Scientist: The target is the ribonuclease P protein component from Candidatus Borkfalkia: MYTRLKKNNEFQRLFTRGKKCFSPALIILYMPSDRMRLGVCVSKKHGKSVRRNRIKRLLREAFRRECPLFPRGYSVILIPKQAEEYSLSAFEKSLHSAMTREGLLK

The starting nanobody, numbered sequentially along its chain, is: QVQLVESGGGLVQAGGSLRLSCAASGRTSSIYFMGWFRQAQGKEREFVATIMVDYGRTYYTNSVKGRFTISRDDATNTVYLQMNSLKPEDTAIYYCAADRFSPRMNIENPRAYDYWGQGTQVTVSS

Computed backbone of the complex, before any changes:
């Protein structure tokens, strides 16, 4: 399970001190934390409100599925790359492969 | 390339206000952060404020929170810094900077920003 990043200073900390990882569908920022936390950043270039909300839901579900694989807590920001289509499987695959490469998963 | 042009600097009395502008031109589609740094005489360039382009998120150094406001006009690719309640310690050259979100990104570190304006002087007299 994870909680959401809510405060602006939590995002600022990650944009200042977090490690950065790039994957086919996602830009990922992360740093150690006392629990799993997730922030998502979706821009106006990804579409109108309905489309952006769908992208946010897909990101949160992909992260929820990967959460049990983390052996310790991390604060994470997910930023989707621009694409013609967005899918749960693409986000989940990108997140899994990137976090495996970074050595963050069991 | 991205070119950044600042304007709006000047001399103002303590407690006064100024608004700085930074117009971006060129290949601006890859810019993730645009913001302001300042350099007082004899000091290192320090972070003031930045805005995450197309996301609307804003970040400030602690000493300017509540006094300075960064904003952006999407139509003109122009970033503004509204500076209120100015103090003599705000006296500096203010630089506009833009970041392309590389692996070395750090929104408060000037070394992480790829493009820089020429700077505009802000002088706050007591």
């Amino acid at each position: 399970m994870y909680t959401r990043l809510k405060k602006n200073n939590e995002f600022q900390r990650l944009f200042t001190r977090g490690k950065k990882c790039f994957s086919p569908a996602l830009i990922i920022l992360y740093m150690p934390s006392d629990r799993m936390r997730l922030g998502v950043c979706v821009s106006k270039k990804h579409g109108k409100s309905v489309r952006r909300n769908r992208i946010k839901r897909l990101l949160r579900e992909a992260f929820r599925r990967e959460c049990p694989l983390f052996p310790r807590g991390y604060s994470v920001i997910l930023i989707p790359k621009q694409a013609e289509e967005y899918s749960l499987s693409a986000f989940e695959k990108s997140l899994h492969s990137a976090m495996t490469r970074e050595g963050l998963l069991k | 390339q991205v070119q950044l042009v600042e304007s709006g600097g000047g001399l103002v009395q303590a407690g006064g206000s100024l608004r700085l502008s930074c117009a971006a031109s060129g290949r601006t589609s890859s810019i993730y952060f645009m913001g302001w740094f300042r350099q007082a005489q004899g000091k290192e360039r320090e972070f003031v404020a930045t805005i995450m382009v197309d996301y609307g998120r804003t970040y400030y150094t602690n000493s300017v929170k509540g006094r300075f406001t960064i904003s952006r006009d999407d139509a003109t690719n122009t970033v503004y810094l509204q500076m209120n309640s100015l103090k003599p310690e705000d006296t500096a050259i203010y630089y506009c900077a833009a970041d392309r979100f590389s692996p070395r990104m750090n929104i408060e570190n000037p070394r992480a920003y790829d493009y820089w304006g020429q700077g505009t002087q802000v002088t706050v007299s007591s």

Colleague: Every structure and outcome here is a prediction, with no binding measurements behind it.

Scientist: How does binding shift, if at all, with I107->Q in the binder's CDR3?

Colleague: I107 rests against the target's helical F15, and their backbones share a hydrogen bond. Predicted binding shifts sharply downward, so the starting design remains our reference. No reliable pose emerges, but a polar amide is plausibly a poor partner for that aromatic ring.

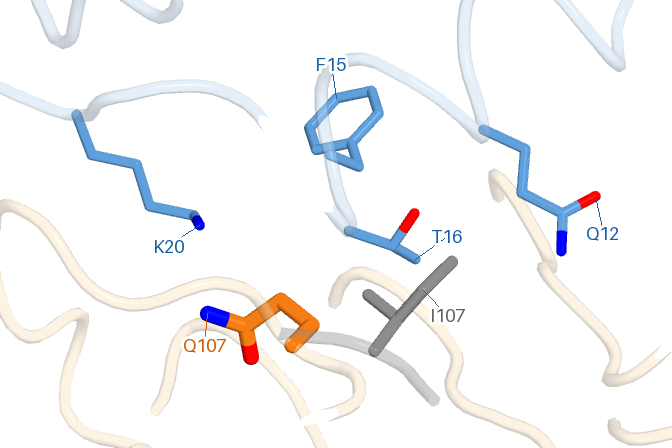
I107->Q is shown with the old side chain gray, the new one orange, and target residues Q12, F15, T16 and K20 blue. The close-ups each come from a single predicted structure, whose polar contacts are dashed; the text follows the consensus of the predictions, so the two can differ.

Scientist: Would I107->L with E108->L bind any differently from the reference?

Colleague: Beside I107's contact with target F15, E108 hydrogen-bonds to target Q12 and touches T16. Yes, the pair is predicted to bind far more weakly. Both leucines touch T16 and L107 still meets F15, but the hydrogen bonds to F15 and Q12 disappear. Losing them may be the cost, though neither swap can be blamed alone.

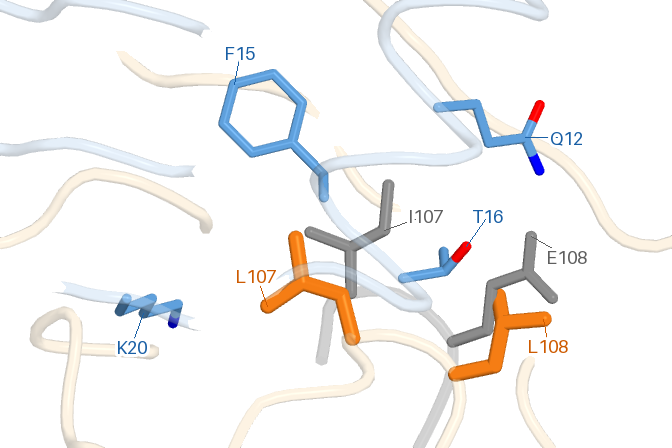
I107->L and E108->L appear with target Q12, F15, T16 and K20.

Scientist: Is Y55->W in CDR2 something I'd regret ordering?

Colleague: Y55 lies across the target's C41, V42, S43 and I79, where strands meet a loop. Probably, since predicted binding gets worse. Tryptophan keeps C41 and reaches target F11 but leaves the others, and binder D54 loses its backbone hydrogen bond to target K44. The larger ring seems to fit this spot less well.

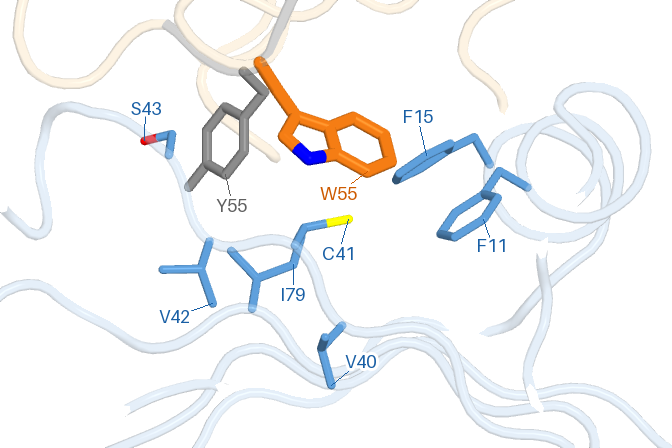
Y55->W is drawn among target residues including F11, C41, V42, S43 and I79.

Scientist: Is P103->F in CDR3 favourable or unfavourable?

Colleague: P103 sits against F22 on a target strand. The prediction is strongly unfavourable. The new ring only grazes target K20, while binder F101 also loses F22. Proline's compact, rigid shape may suit this loop better than a bulky aromatic does.

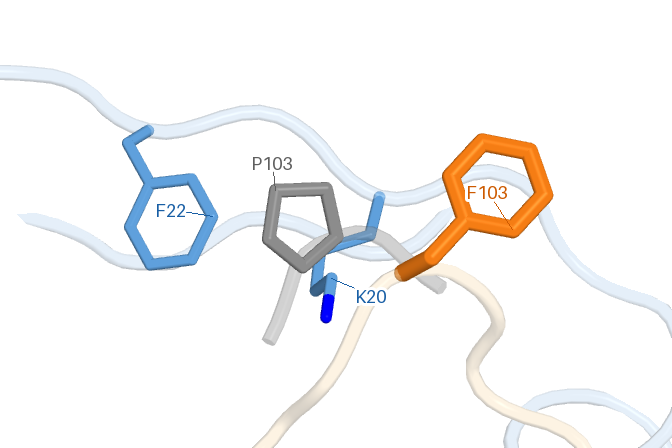
P103->F is shown beside target K20 and F22.

Scientist: Next door, which way does S102->V move binding?

Colleague: S102 only brushes target F22. Computed binding drops a long way. Valine settles against target K20, but over in CDR2, Y55 loses target I79 and D54 loses its backbone bond to target K44. A branched side chain here may nudge the whole binder out of position.

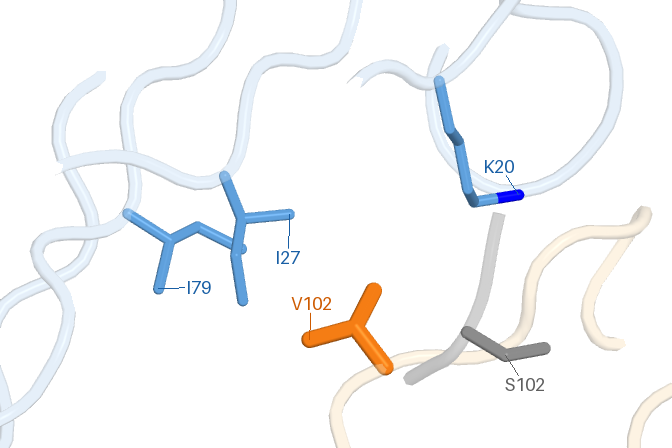
S102->V appears with target K20, I27 and I79, with the old binder overlaid on the new pose.

Scientist: Would I107->T leave binding any different?

Colleague: This again replaces the isoleucine that holds target F15 through both side chain and backbone. Yes, binding is expected to be much weaker, and there is no dependable pose. Threonine keeps the branching near the backbone but is smaller and polar, suggesting that branching alone is insufficient.

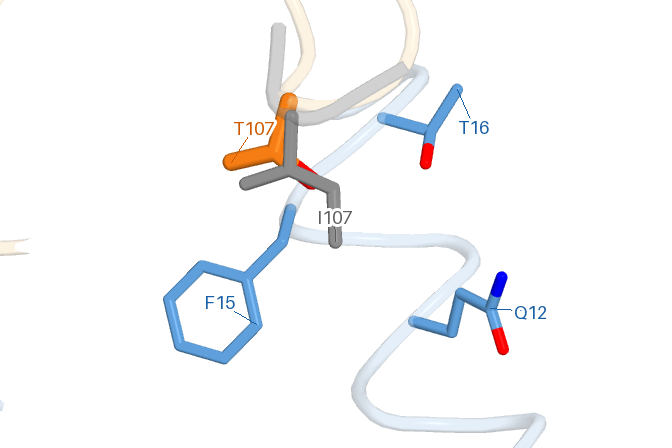
I107->T is overlaid on the earlier design's pose, near target Q12, F15 and T16.

Scientist: Would I regret ordering Y59->R together with I107->Y?

Colleague: Y59 in CDR2 covers N8, F11, Q12 and F15 along the target helix, sharing F15 with I107. You probably would, as predicted binding is far worse. The complex is too uncertain to read contacts from. Disturbing two partners of F15 may be too much, but their effects can't be separated.

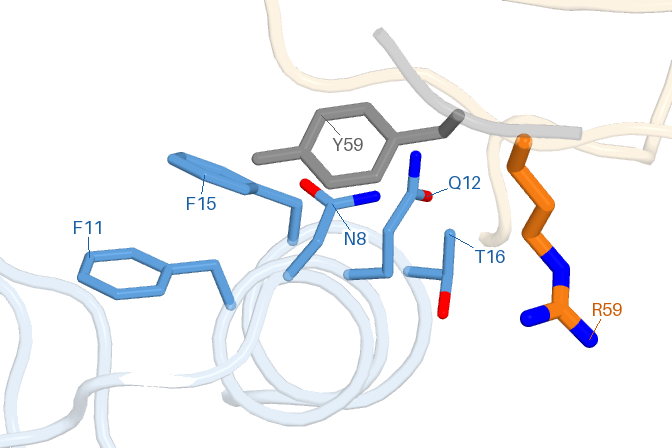
Y59->R is drawn with target N8, F11, Q12, F15 and T16.

Scientist: Tell me whether P103->E with M105->L is favourable.

Colleague: P103 touches target F22, while M105 touches target F15 and K20 and makes a backbone hydrogen bond to K20. The pair is predicted to be favourable and becomes the reference. E103 retains F22, and L105 retains both interactions with K20. Glutamate might suit this positively charged target, but no new salt bridge appears, and the contacts don't reveal which swap helps.

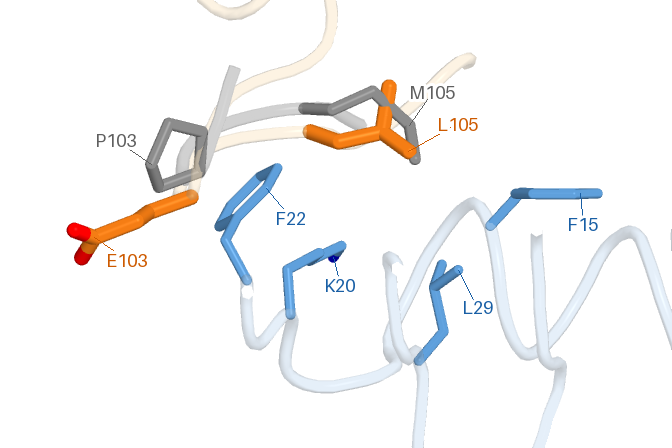
P103->E and M105->L appear with target F15, K20, F22 and L29.

Scientist: With those two carried forward, how does Y113->V shift binding?

Colleague: Y113 in CDR3 has no lasting contact with the target. Modelled binding shifts downward. Valine makes none either, yet binder Y55 loses target I79, and D54 loses its backbone bond to target K44. The tyrosine may support the binding loops indirectly.

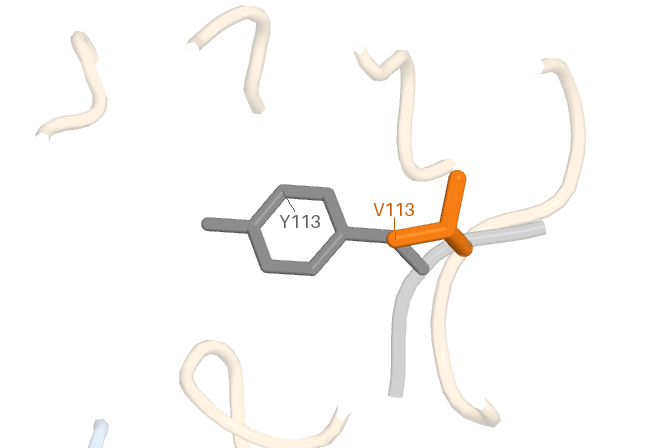
Y113->V is shown with no target residue near enough to draw.

Scientist: Would I107->V bind any differently from the reference?

Colleague: The isoleucine on target F15 is just one carbon larger than valine. Yes, the prediction is much weaker binding, with no trustworthy pose. Since valine is also hydrophobic and branched, I infer that exact reach and shape matter here, beyond simply avoiding polarity.

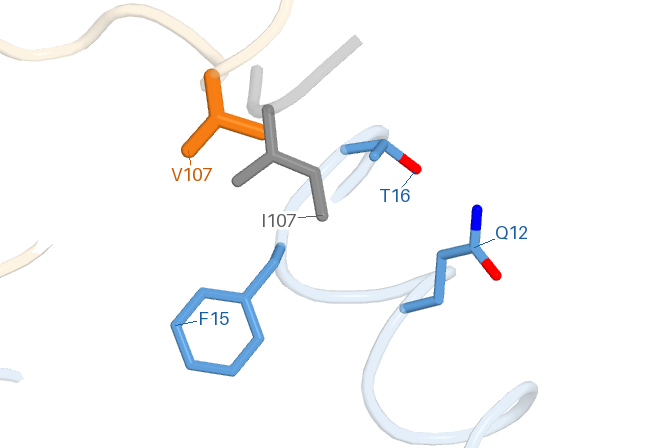
I107->V is drawn beside target Q12, F15 and T16.

Scientist: Is F33->G with D54->N an order I'd regret?

Colleague: F33 in CDR1 leans on target F15. D54 forms a salt bridge with target K45, besides its backbone bond to K44. Probably, because computed binding falls steeply and no clear pose remains. Glycine removes the ring and asparagine removes the charge, and either loss could matter.

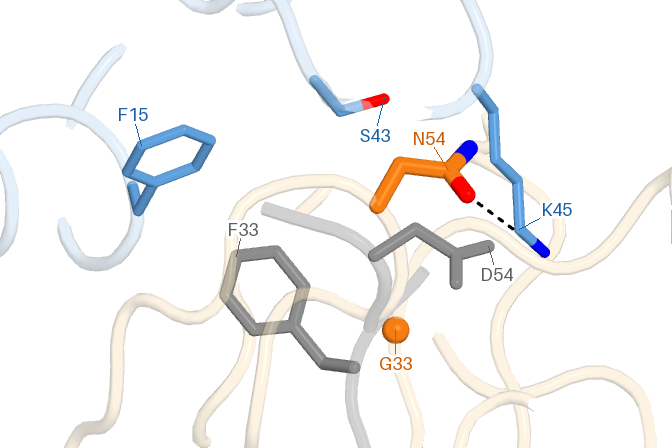
F33->G and D54->N appear with target F15, S43 and K45.

Scientist: Does N109->D in CDR3 count as favourable or unfavourable?

Colleague: N109 makes no persistent target contact. The swap is predicted to be very unfavourable. Aspartate also stays off the target, and binder F101 gains target F15, so the contacts don't explain this round.

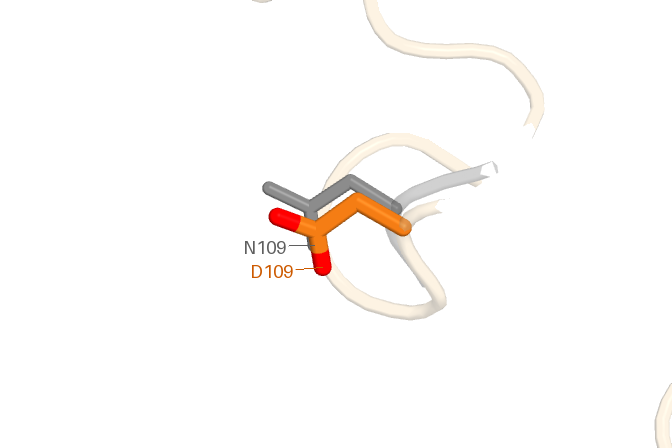
N109->D is shown without any target residue in drawing range.

Scientist: How does binding move with Y32->W and I107->F together?

Colleague: Y32 in CDR1 touches target I27, and I107 has its usual hold on target F15. Predicted binding moves down. W32 adds target I79, and F107 spreads over Q12, F15 and T16 without the backbone bond. Meanwhile, binder Y59 loses F15, and binder F101 loses L29 and I79. The larger rings may displace their neighbours, though I can't apportion the effect.

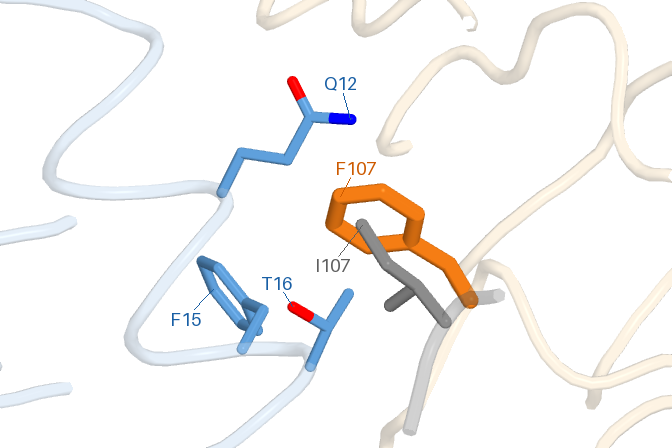
I107->F is drawn with target Q12, F15 and T16.

Scientist: Would F33->L by itself make any difference?

Colleague: F33's partner is the ring of target F15. Yes, the variant is expected to bind far more weakly. Leucine finds no stable target contact, and binder F101 gains F15 while losing target F22. That suggests a smaller aliphatic group cannot fill the space that phenylalanine does.

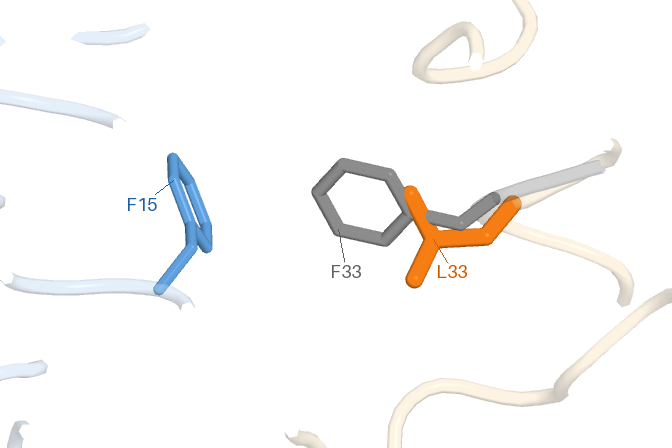
F33->L is shown next to target F15.

Scientist: Would I be sorry to order S29->D with Y55->T?

Colleague: S29 in CDR1 has no regular target partner, whereas Y55 spans target C41, V42, S43 and I79. Probably, as modelled binding is much worse. D29 only skims target K45, and T55 hardly reaches C41 and V42. Losing the broad tyrosine surface is a plausible cause, but this round doesn't isolate it.

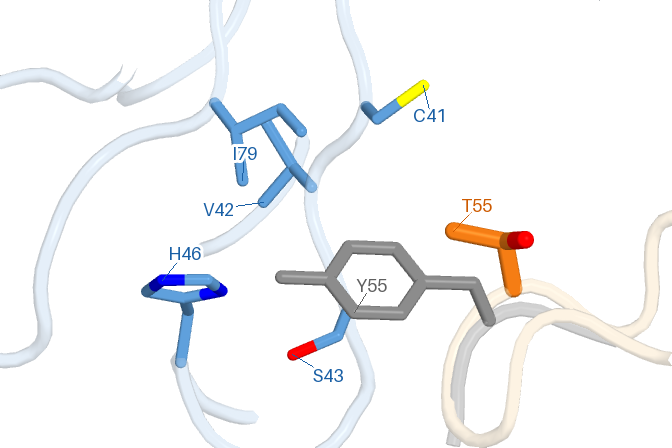
Y55->T appears with target C41, V42, S43, H46 and I79.

Scientist: Are Y59->E and F101->L jointly favourable or unfavourable?

Colleague: Y59 lines the target helix, and F101 in CDR3 covers F22, I27, L29 and I79 on the target's strands. They are strongly unfavourable in the prediction. E59 hydrogen-bonds to N8 and touches Q12 but gives up F11 and F15, while L101 meets only K20 and I27. Both swaps uncover hydrophobic surface, so both may contribute.

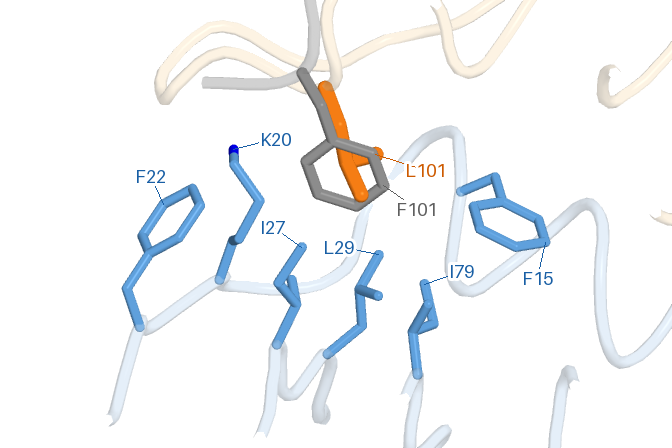
F101->L is drawn with target F15, K20, F22, I27, L29 and I79.

Scientist: What shift, if any, comes with F33->Y and L105->Q?

Colleague: F33 contacts target F15, and L105 lies against target K20, bonding to it through the backbone. Predicted binding shifts far downward, leaving no credible pose. Each swap puts a polar group on a nonpolar side chain, which could be costly to bury, but their shares are unknown.

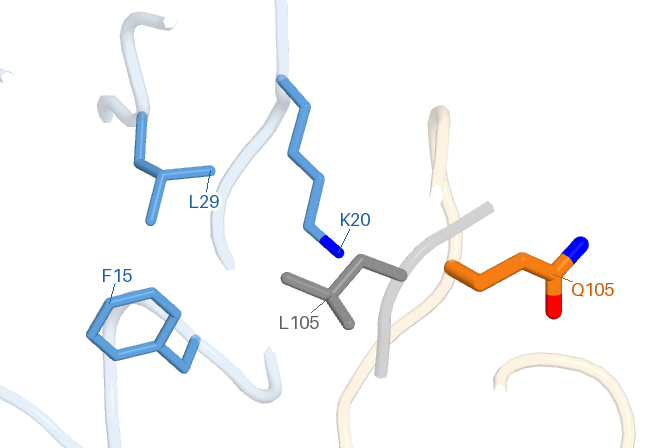
L105->Q is shown near target F15, K20 and L29.

Scientist: Would T58->Y with L105->W bind differently from the reference?

Colleague: T58 in CDR2 makes a backbone hydrogen bond to target N8, and L105 holds target K20. Yes, more weakly, according to the prediction. Y58 preserves the N8 bond, but W105 scarcely meets K20, which bonds to binder S102's backbone instead. Tryptophan may be too bulky there, although Y58 could also contribute.

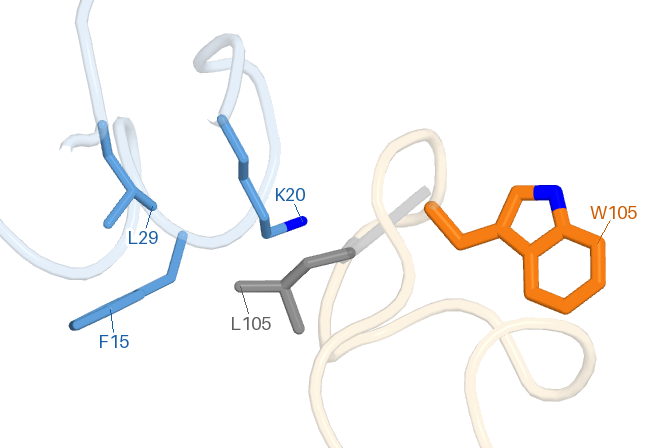
L105->W appears beside target F15, K20 and L29.

Scientist: Is Y59->F something I'd regret ordering?

Colleague: Y59 lies along target N8, F11, Q12 and F15, and this swap removes only its hydroxyl. No, predicted binding improves, and this becomes the reference. F59 keeps all those partners. Binder R57 gains a hydrogen bond to N8, Y60 a backbone bond to Q12, and F101 a contact with F15, although Y32 leaves target I27 and R57 leaves target C41. The plain ring may let its neighbours settle better against the helix.

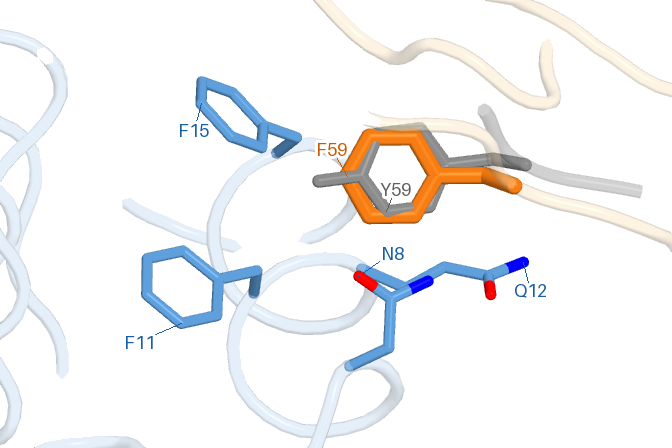
Y59->F is drawn with target N8, F11, Q12 and F15.

Scientist: Which design comes out best overall?

Colleague: The one carrying Y59->F, P103->E and M105->L, predicted to bind far better than the start: QVQLVESGGGLVQAGGSLRLSCAASGRTSSIYFMGWFRQAQGKEREFVATIMVDYGRTFYTNSVKGRFTISRDDATNTVYLQMNSLKPEDTAIYYCAADRFSERLNIENPRAYDYWGQGTQVTVSS

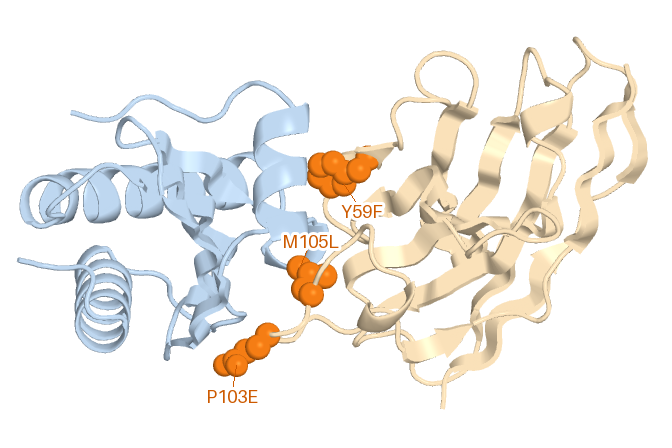
The whole final complex shows the target in pale blue, the binder in pale orange, and the side chains from Y59->F, P103->E and M105->L as orange spheres.

Scientist: So what does this target want from a binder?

Colleague: The predictions favour closely fitted hydrophobic side chains around target F15: phenylalanine at binder positions 33 and 59, and isoleucine at 107 with its backbone bond intact. Binder F101 covers the hydrophobic strands, and Y55 suits the patch around target C41. Glutamate at 103 and leucine at 105 are favoured as a pair, beside target F22 and K20. The best design also keeps its polar links, with binder D54 and framework D74 forming salt bridges to target K45 and K44 respectively, and E108 bonding to target Q12, though no round tests these singly.

The predictions argue against shrinking 33 or 107, making 107 polar, and putting tryptophan at 55, valine at 102 or phenylalanine at 103. They also favour leaving binder N109 and Y113 alone, even though neither steadily touches the target.